# Pairing with a charged strand: binder variants against a winged helix-turn-helix regulator

The target is a winged helix-turn-helix transcriptional regulator from *Methanobrevibacter* sp., a member of a family of DNA-binding proteins that control transcription. The binder is an 80-residue miniprotein. Every structure and every binding outcome described here comes from computation; none was measured at the bench.

Target sequence: MVNPKELFEECPVAMGVELIKRKWLLLIVRDIYSGKTHFNEFKKENPGITNRVLSNCLKDMEEKGLIVKITSGKNQFDTEYHLTERGEKLNHVLYALGSYMAETDPYFDKFDEKQRAEIKSYLKNKYDIKVDF

Starting binder sequence: MEEKELVKTIEYGDYIFRLYEVKDEDTGDERLRVEAYLKDNKEPPLLTADMTVSKSQSEDTKNDPFRILIKYLIKYLANQ

Co-folded model of the target and the binder:
Amino acid sequence: MVNPKELFEECPVAMGVELIKRKWLLLIVRDIYSGKTHFNEFKKENPGITNRVLSNCLKDMEEKGLIVKITSGKNQFDTEYHLTERGEKLNHVLYALGSYMAETDPYFDKFDEKQRAEIKSYLKNKYDIKVDF
Amino acid sequence: MEEKELVKTIEYGDYIFRLYEVKDEDTGDERLRVEAYLKDNKEPPLLTADMTVSKSQSEDTKNDPFRILIKYLIKYLANQ
């Protein structure tokens, strides 16, 4: 039986919050699931982010093992950011956030039950929700 | 200007992976890099995968970042 003090010190929810707490991190993951891979595409999708903040966020994501940079041998400016296996599993977090907001935020009160089910189905498809290990 | 040091060469199927430690001489930033070649080993590499590492982790955790880079390159090349 796990000591409650040890469980508190190693709480997986707290660890997850620490992993993803940077403001733009999950939005960049969202953008990759929407087919974006380039620095300028992330800027376009996230109005208000500065070059410095985006660069630091991507560097942090690399250091956390969530993304890698892929460069074609022919063109150094064709640099793409791709999710690692660890990074890919954040799609479940994106789906949970979207589903939670669709269920609880007053903005979505304008939709009936069928429309909300359609929103959840859209999110599942957009974030490629699948079973893997 | 960057300084690139070859650490290891690995053969995998029809590919050769060259593993590098890379340091940006101006910023001191450290990166791990894997270049993928066909067996003819001709320049330029087909692809390069890079990952920035923290200075505190670079010597103690190098093998884990290289495994991530290689695993992704294998996946990427299989899907072309």
């Amino acid at each position: 039986m796990v000591n409650p003090k040890e469980l508190f010190e190693e709480c997986p929810v707290a660890m997850g919050v620490e992993l993803i707490k940077r403001k733009w991190l999950l939005l960049i993951v969202r953008d990759i699931y929407s087919g974006k891979t380039h620095f300028n595409e992330f800027k376009k999708e996230n109005p208000g982010i500065t070059n410095r903040v985006l660069s630091n966020c991507l560097k942090d994501m690399e250091e956390k093992g969530l993304i890698v940079k892929i460069t074609s041998g022919k063109n150094q400016f064709d640099t793409e950011y791709h999710l690692t296996e660890r990074g890919e599993k954040l799609n479940h977090v994106l789906y949970a956030l979207g589903s939670y907001m669709a269920e609880t935020d007053p903005y979505f009160d304008k939709f009936d039950e069928k429309q909300r089910a359609e929103i959840k189905s859209y999110l599942k498809n957009k974030y490629d929700i699948k079973v893997d290990f | 200007m960057e300084e690139k040091e070859l650490v290891k060469t690995i053969e995998y199927g029809d590919y050769i992976f060259r593993l590098y430690e890379v340091k940006d001489e101006d910023t001191g930033d450290e990166r791990l890099r894997v270049e993928a070649y066909l067996k003819d080993n001709k320049e330029p590499p087909l692809l390069t995968a890079d990952m920035t590492v923290s200075k505190s982790q670079s010597e103690d955790t190098k093998n884990d970042p290289f495994r991530i880079l290689i695993k992704y390159l294998i996946k990427y090349l299989a899907n072309q």

The site poses a mixed chemical problem. A target strand running through I67, V68, K69, I70, T71 and S72 offers backbone groups that need hydrogen-bonding partners. Its side chains alternate between greasy (V68, I70) and charged or polar (K69, T71). Around it lie acidic residues, E62 and E63 on one side and E85 and E88 on another, with the basic K59 near the first pair. A binder must pair with the strand, cover the greasy patches and match each charge with its opposite.

The starting design meets the strand with its own strand 4, where L46, T48 and D50 make backbone hydrogen bonds to G73, T71 and K69. Helix 2 lays I68, L69 and Y72 over T84, V68, I70 and H82, while K71 and K75 form salt bridges with E85 and E88. On strand 3, D29 pairs with K59 and R31 with E62. Each variant below is compared with the parent, meaning the best design so far.

## 1. P45K and A49L

P45K lies in the loop before strand 4, and A49L within that strand. Status of the pair: predicted affinity is much diminished versus the parent, which stays unchanged. In the parent, P45 only grazes the target's G73, and A49 makes light contact with K69 and I70. The variant yields no trustworthy placement, so its new contacts cannot be read. One possibility is that the larger leucine crowds the strand pairing, but the two edits are not separated.

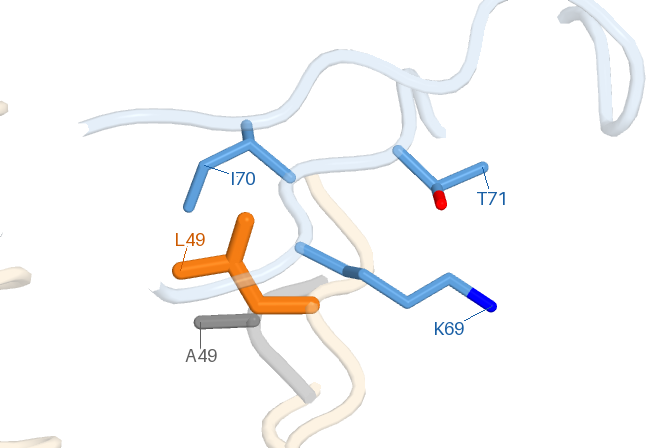
Close-up of A49L laid onto the earlier design's pose, with target residues K69, I70 and T71; the old side chain is gray, the new one orange and the target blue. The close-ups each come from a single predicted structure, whose polar contacts are dashed; the text goes by what most predictions agree on, which may be fewer bonds.

## 2. D50E and K71Y

D50E sits in strand 4 and K71Y in helix 2. The variant's affinity for the target is estimated to be close to that of the parent, which is kept. E50 retains the backbone hydrogen bond with the target's K69 and adds a salt bridge to it, probably because its longer acidic side chain reaches further. Y71, however, gives up K71's salt bridge with E85 and finds no steady partner. The gain and the loss may offset each other.

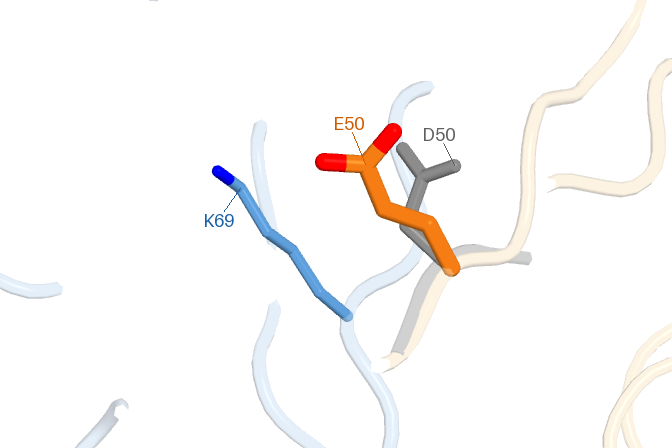
Close-up of D50E with target residue K69.

## 3. D29S and P45Q

D29S is in strand 3 and P45Q in the loop before strand 4. The annotation for this pair reads: predicted to be a much worse binder. The parent stands. D29 forms a salt bridge with the target's K59, which an uncharged serine cannot replace; P45 only brushes G73. That lost charge may contribute, but the model finds no dependable pose, and the edits were made together.

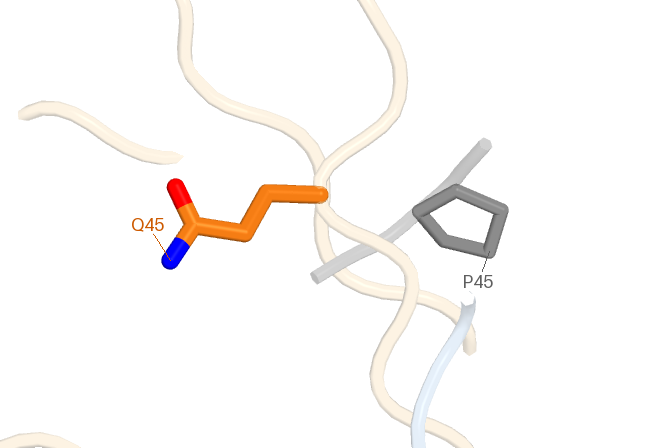
Close-up of P45Q laid onto the earlier design's pose, with no target residue close enough to be drawn.

## 4. P44T and L47N

P44T falls in the loop leading into strand 4, and L47N in the strand itself. Predicted affinity is diminished versus the parent, which is retained. T44 loses the packing that P44 had on the target's G73. N47 gains hydrogen bonds to S72 and to the backbone of K74, and also packs against K74. The binder settles in a different pose, so these polar gains apparently do not repay what the shift costs.

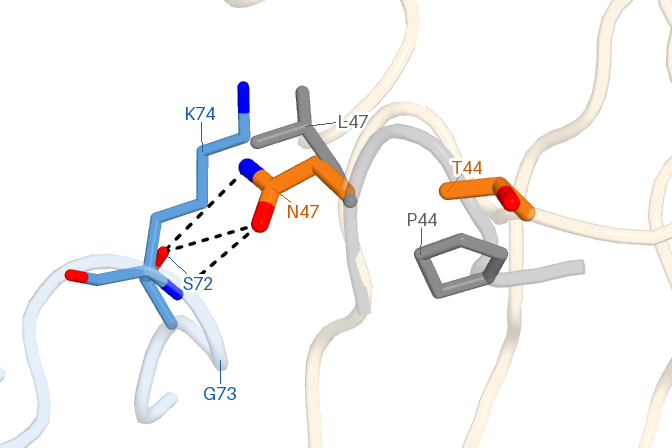
Close-up of L47N and P44T, with the old binder laid onto the new pose and target residues S72, G73 and K74.

## 5. D29Q and L46F

D29Q is in strand 3 and L46F in strand 4. The variant is estimated to bind about as well as the parent, which carries on. Q29 loses the salt bridge and merely grazes the target's K59. F46 keeps the backbone hydrogen bond with G73, as expected for an interaction that does not use the side chain, although the neighboring P44 no longer packs there. In this setting, losing the D29 charge pair appears tolerable.

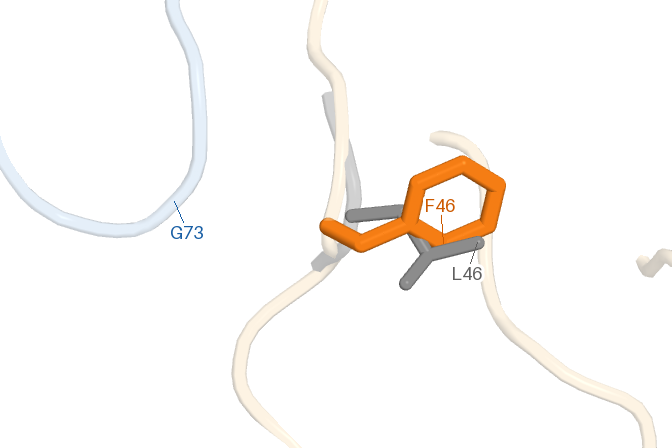
Close-up of L46F with target residue G73.

## 6. D29N and R31N

Both edits fall in strand 3, replacing an acid and a base with neutral asparagines. This is probably a worse binder, by prediction, and the parent is unchanged. D29 had paired with the target's K59, and R31 with E62, though R31 also sat near the like-charged K69. Neither asparagine holds a steady contact, and the binder shifts to another pose. Removing both charged partners at once may weaken this edge of the interface.

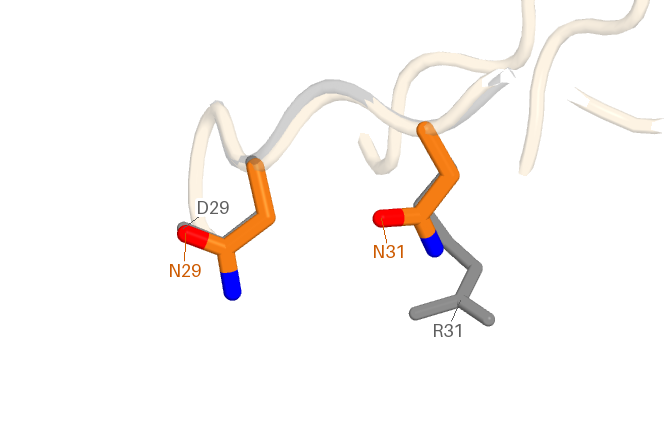
Close-up of R31N and D29N, with the old binder laid onto the new pose and no target residue close enough to be drawn.

## 7. D50E and Y72N

D50E is in strand 4 and Y72N in helix 2. Status of the pair: predicted affinity is greatly improved over the parent. Both edits are carried forward, so the parent now has E50 and N72.

E50 again keeps its backbone bond to the target's K69 and adds a salt bridge. N72 still packs on V68 but gives up Y72's contacts with I70 and H82, including a hydrogen bond to H82. Meanwhile, the binder's Y76 now packs on I70, perhaps because the smaller asparagine leaves it room. D50E was also present in the neutral variant 2, which casts some suspicion on Y72N as the larger contributor. That is not proof, since K71Y could have masked a benefit there.

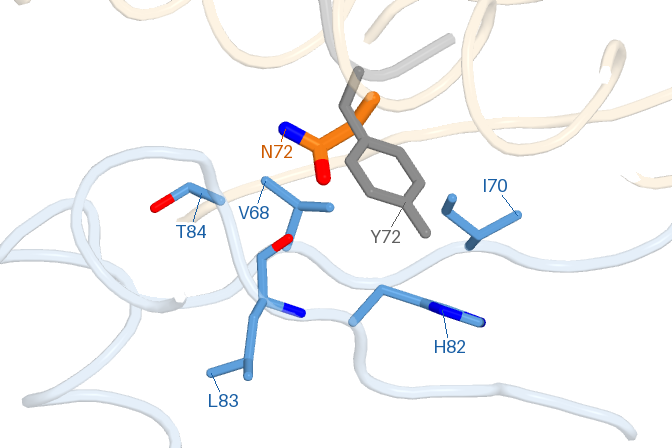
Close-up of Y72N with target residues V68, I70, H82, L83 and T84.

## 8. P45L, L47A and N72D

P45L is in the loop, L47A in strand 4 and N72D in helix 2. The variant's affinity is estimated to be close to that of the parent, which remains in place. L45 packs on the target's G73, where P45 only touched it. A47 keeps most of L47's light contacts along the strand, and D72 still packs on V68. Y76 loses its packing on H82. The added greasy contact may be balanced by that loss.

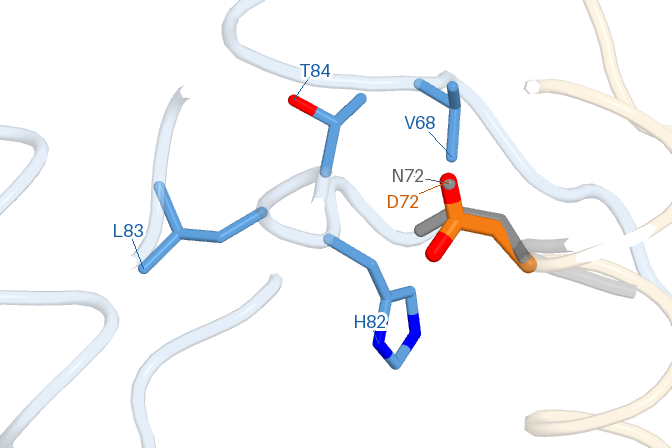
Close-up of N72D with target residues V68, H82, L83 and T84.

## 9. I16A, T52W and T61G

I16A is in strand 2, T52W in strand 4 and T61G in a loop. The annotation here: probably a neutral change, as modelled, and the parent is kept. Residues 16 and 61 have no steady target contact before or after. W52 still packs on the target's K59, E62 and E63 and keeps a backbone hydrogen bond to E62, but the threonine's other hydrogen bonds to E62 and E63 disappear. The broad aromatic surface may compensate for them.

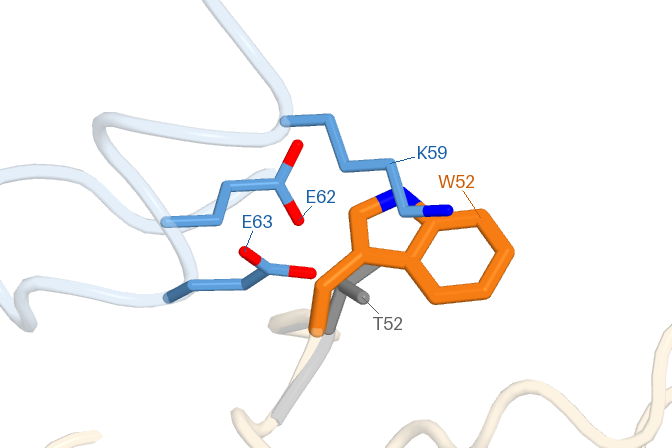
Close-up of T52W with target residues K59, E62 and E63.

## 10. T48V and N72D

T48V is in strand 4 and N72D in helix 2. Predicted affinity is much diminished versus the parent, which is retained. Yet V48 keeps the backbone hydrogen bond with the target's T71, and D72 packs on both V68 and T84. The contacts therefore do not explain the fall. Because N72D also appeared in the neutral variant 8, T48V is the likelier cause, though the two were never tested apart.

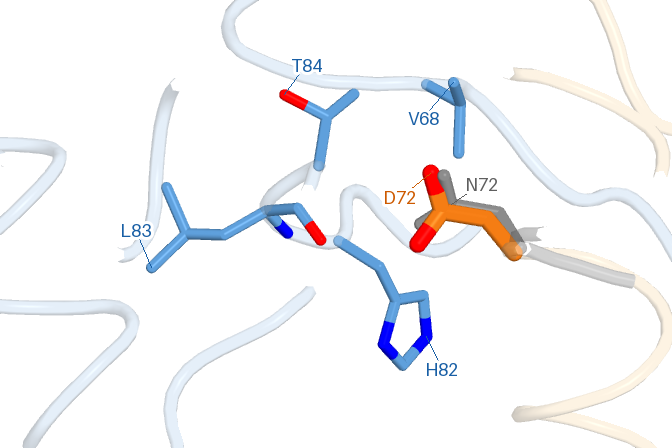
Close-up of N72D with target residues V68, H82, L83 and T84.

## 11. E50D, K71E and Y76F

E50D is in strand 4; K71E and Y76F are in helix 2. The variant is estimated to bind less well than the parent, which stays. D50 loses the salt bridge with the target's K69. E71 replaces a salt bridge to E85 with two like charges side by side, a probable source of repulsion. F76 still packs on I70 and H82. R31 gains a salt bridge with E62, but this does not rescue the variant.

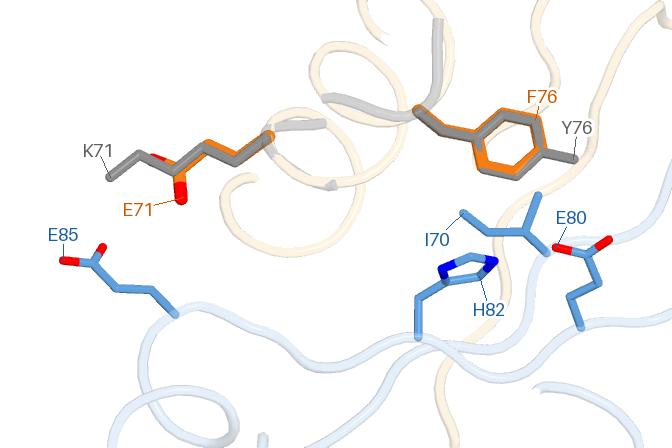
Close-up of Y76F and K71E with target residues I70, E80, H82 and E85.

## 12. E50K, M51F and K71N

E50K and M51F are neighbors in strand 4, and K71N is in helix 2. Predicted annotation: a much worse binder. The parent is unchanged. E50 pairs with the target's K69, M51 packs on E62 and V68, and K71 forms a salt bridge with E85. No reliable pose emerges for the variant. A lysine at 50 would bring a like charge toward K69, a plausible problem, but the share of each edit is unknown.

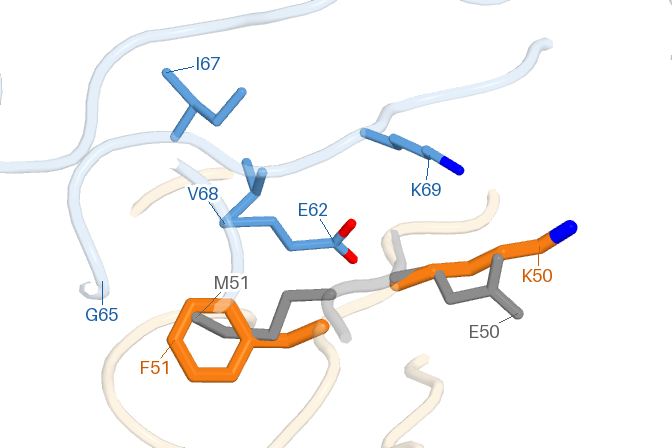
Close-up of M51F and E50K with target residues E62, G65, I67, V68 and K69.

## 13. D29Q and V53R

D29Q is in strand 3 and V53R in the loop after strand 4. Predicted affinity is diminished versus the parent, which is kept. Q29 only grazes the target's K59, having lost the salt bridge. R53 holds no steady contact, even with E63 nearby, and its neighbors M51 and T52 lose some of theirs with E62, K59 and E63. Since D29Q was tolerated in variant 5, V53R may be the more disruptive edit, although the parent has changed since then.

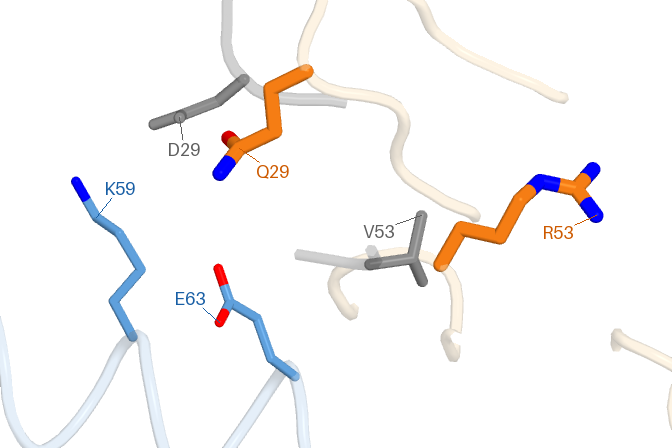
Close-up of D29Q and V53R with target residues K59 and E63.

## 14. D29E and L69N

D29E is in strand 3 and L69N in helix 2. The variant's affinity is estimated to be far lower than that of the parent, which remains. D29E preserves the negative charge that faces the target's K59. L69N puts a polar group where leucine packs on the greasy V68, and that mismatch is the more plausible fault. The model offers no convincing pose, so this remains an inference.

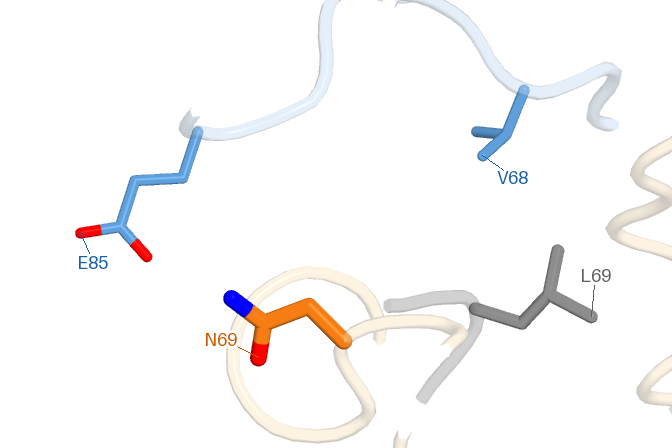
Close-up of L69N laid onto the earlier design's pose, with target residues V68 and E85.

## 15. L47A, T52H and V53I

L47A and T52H are in strand 4, and V53I is in the loop after it. This is probably a better binder, by prediction, and all three edits are carried forward alongside E50 and N72.

H52 packs on the target's K59, E62 and E63 as T52 did, and keeps the backbone hydrogen bond to E62 while losing the others. A47 and I53 make the same kind of light contact as before. The listed contacts do not account for the gain. L47A was part of the neutral variant 8, so T52H and V53I draw more suspicion, but neither is isolated.

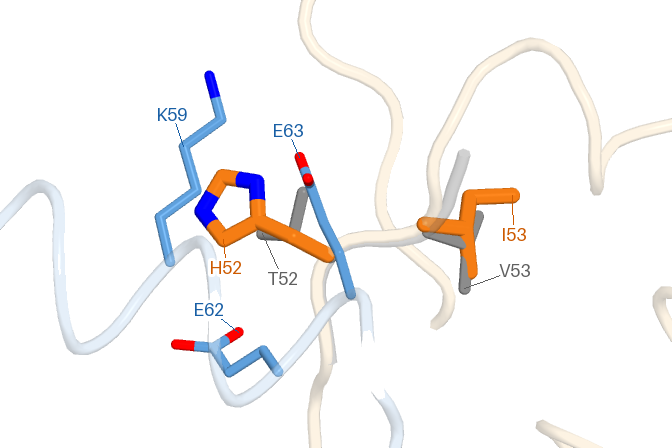
Close-up of T52H and V53I with target residues K59, E62 and E63.

## 16. M1S, P45L and H52F

M1S is at the chain start, P45L in the loop and H52F in strand 4. Predicted affinity is retained from the parent, which carries on. Residue 1 has no steady contact in either form. L45 packs on the target's G73, as in variant 8. F52 keeps all of H52's contacts with K59, E62 and E63, suggesting that an aromatic ring is what matters more here than histidine's polarity.

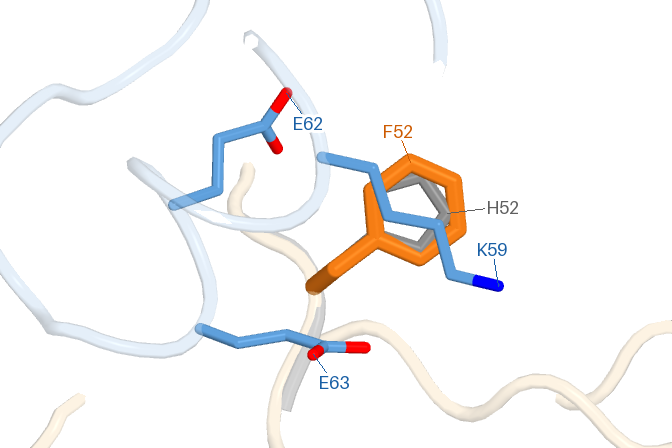
Close-up of H52F with target residues K59, E62 and E63.

## 17. A49Q, H52K and I68N

A49Q and H52K are in strand 4, and I68N is in helix 2. The variant is estimated to bind far more weakly than the parent, which stays. A49 touches the target's K69 and I70 lightly, H52 packs on K59, E62 and E63, and I68 packs on T84. No dependable pose remains to show what replaces these contacts. Trading greasy I68 for polar asparagine may hurt, but the edits cannot be told apart.

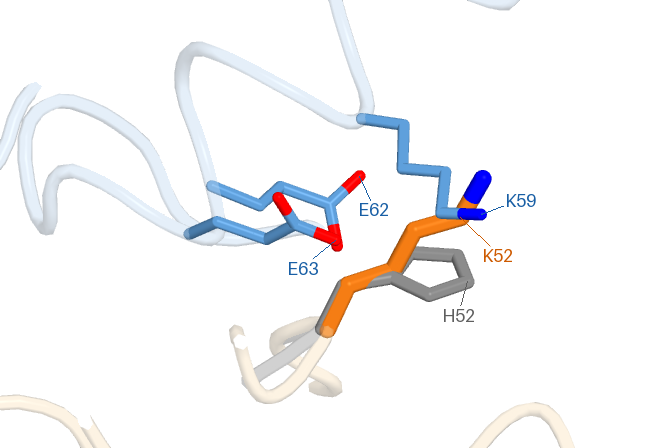
Close-up of H52K laid onto the earlier design's pose, with target residues K59, E62 and E63.

## 18. E50V, H52K and Y76F

E50V and H52K are in strand 4, and Y76F is in helix 2. Annotation: predicted to be a much worse binder, so the parent is kept. K52 gains a salt bridge with the target's E63 but no longer packs on K59. V50 keeps its backbone bond to K69 yet, being uncharged, cannot keep the salt bridge. The D29 pairing with K59 is lost too, while F76 still packs on I70 and H82. One new charge pair evidently does not offset these losses.

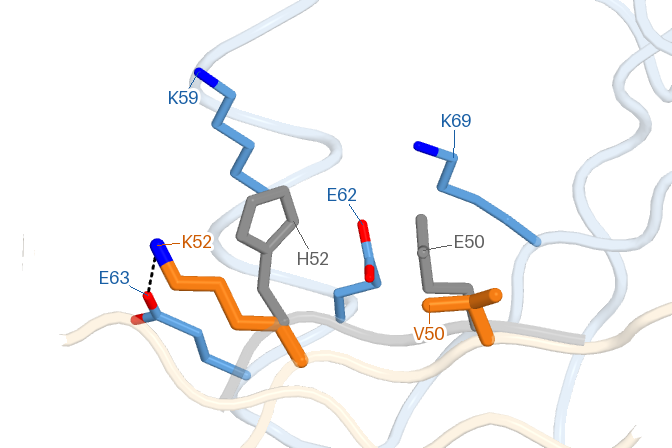
Close-up of H52K and E50V with target residues K59, E62, E63 and K69.

## The resulting design

The best design overall is the parent set by variant 15. It differs from the start by L47A, D50E, T52H, V53I and Y72N, and its predicted affinity is far better than the starting design's.

Final binder sequence: MEEKELVKTIEYGDYIFRLYEVKDEDTGDERLRVEAYLKDNKEPPLATAEMHISKSQSEDTKNDPFRILIKNLIKYLANQ

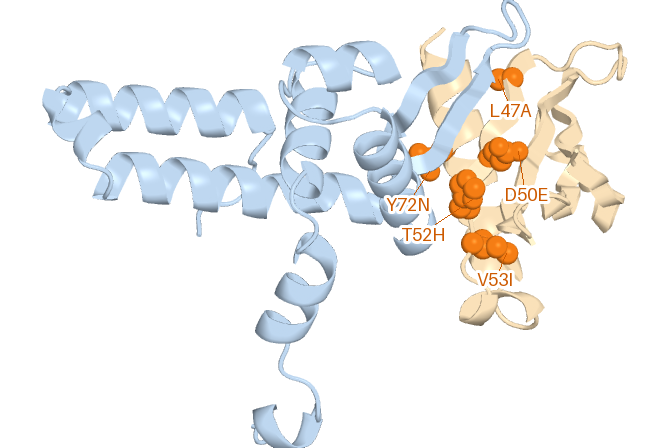
The whole final complex, with the target pale blue, the binder pale orange and the side chains that differ from the start shown as orange spheres.

## What this target wants from a binder

The predictions favor a strand that pairs with the target's K69, T71 and G73 through backbone bonds at binder positions 50, 48 and 46. Position 50 suits glutamate, which also pairs with K69; variants with aspartate, valine or lysine there fared worse than the glutamate parent, always alongside other edits. Threonine is the safer choice at 48. Position 52 favors a flat aromatic side chain over K59, E62 and E63: histidine, phenylalanine and tryptophan all held up, while both variants with lysine fell sharply.

On the helix, the predictions favor greasy residues at 68 and 69, facing T84 and V68, and a small polar residue at 72, with Y76 covering I70 and H82. Lysines at 71 and 75 answer E85 and E88. K71 could be lost without net cost in one variant, but an acid there is best avoided.

An acid at 29 suits K59, though glutamine was tolerated once, so that salt bridge looks helpful rather than essential. Position 45 accepts proline or leucine, while its polar replacements appeared only in variants that failed badly. Above all, the predictions advise against placing like charges together, putting polar groups over V68, or assuming that an added hydrogen bond or salt bridge will pay for a disturbed fit.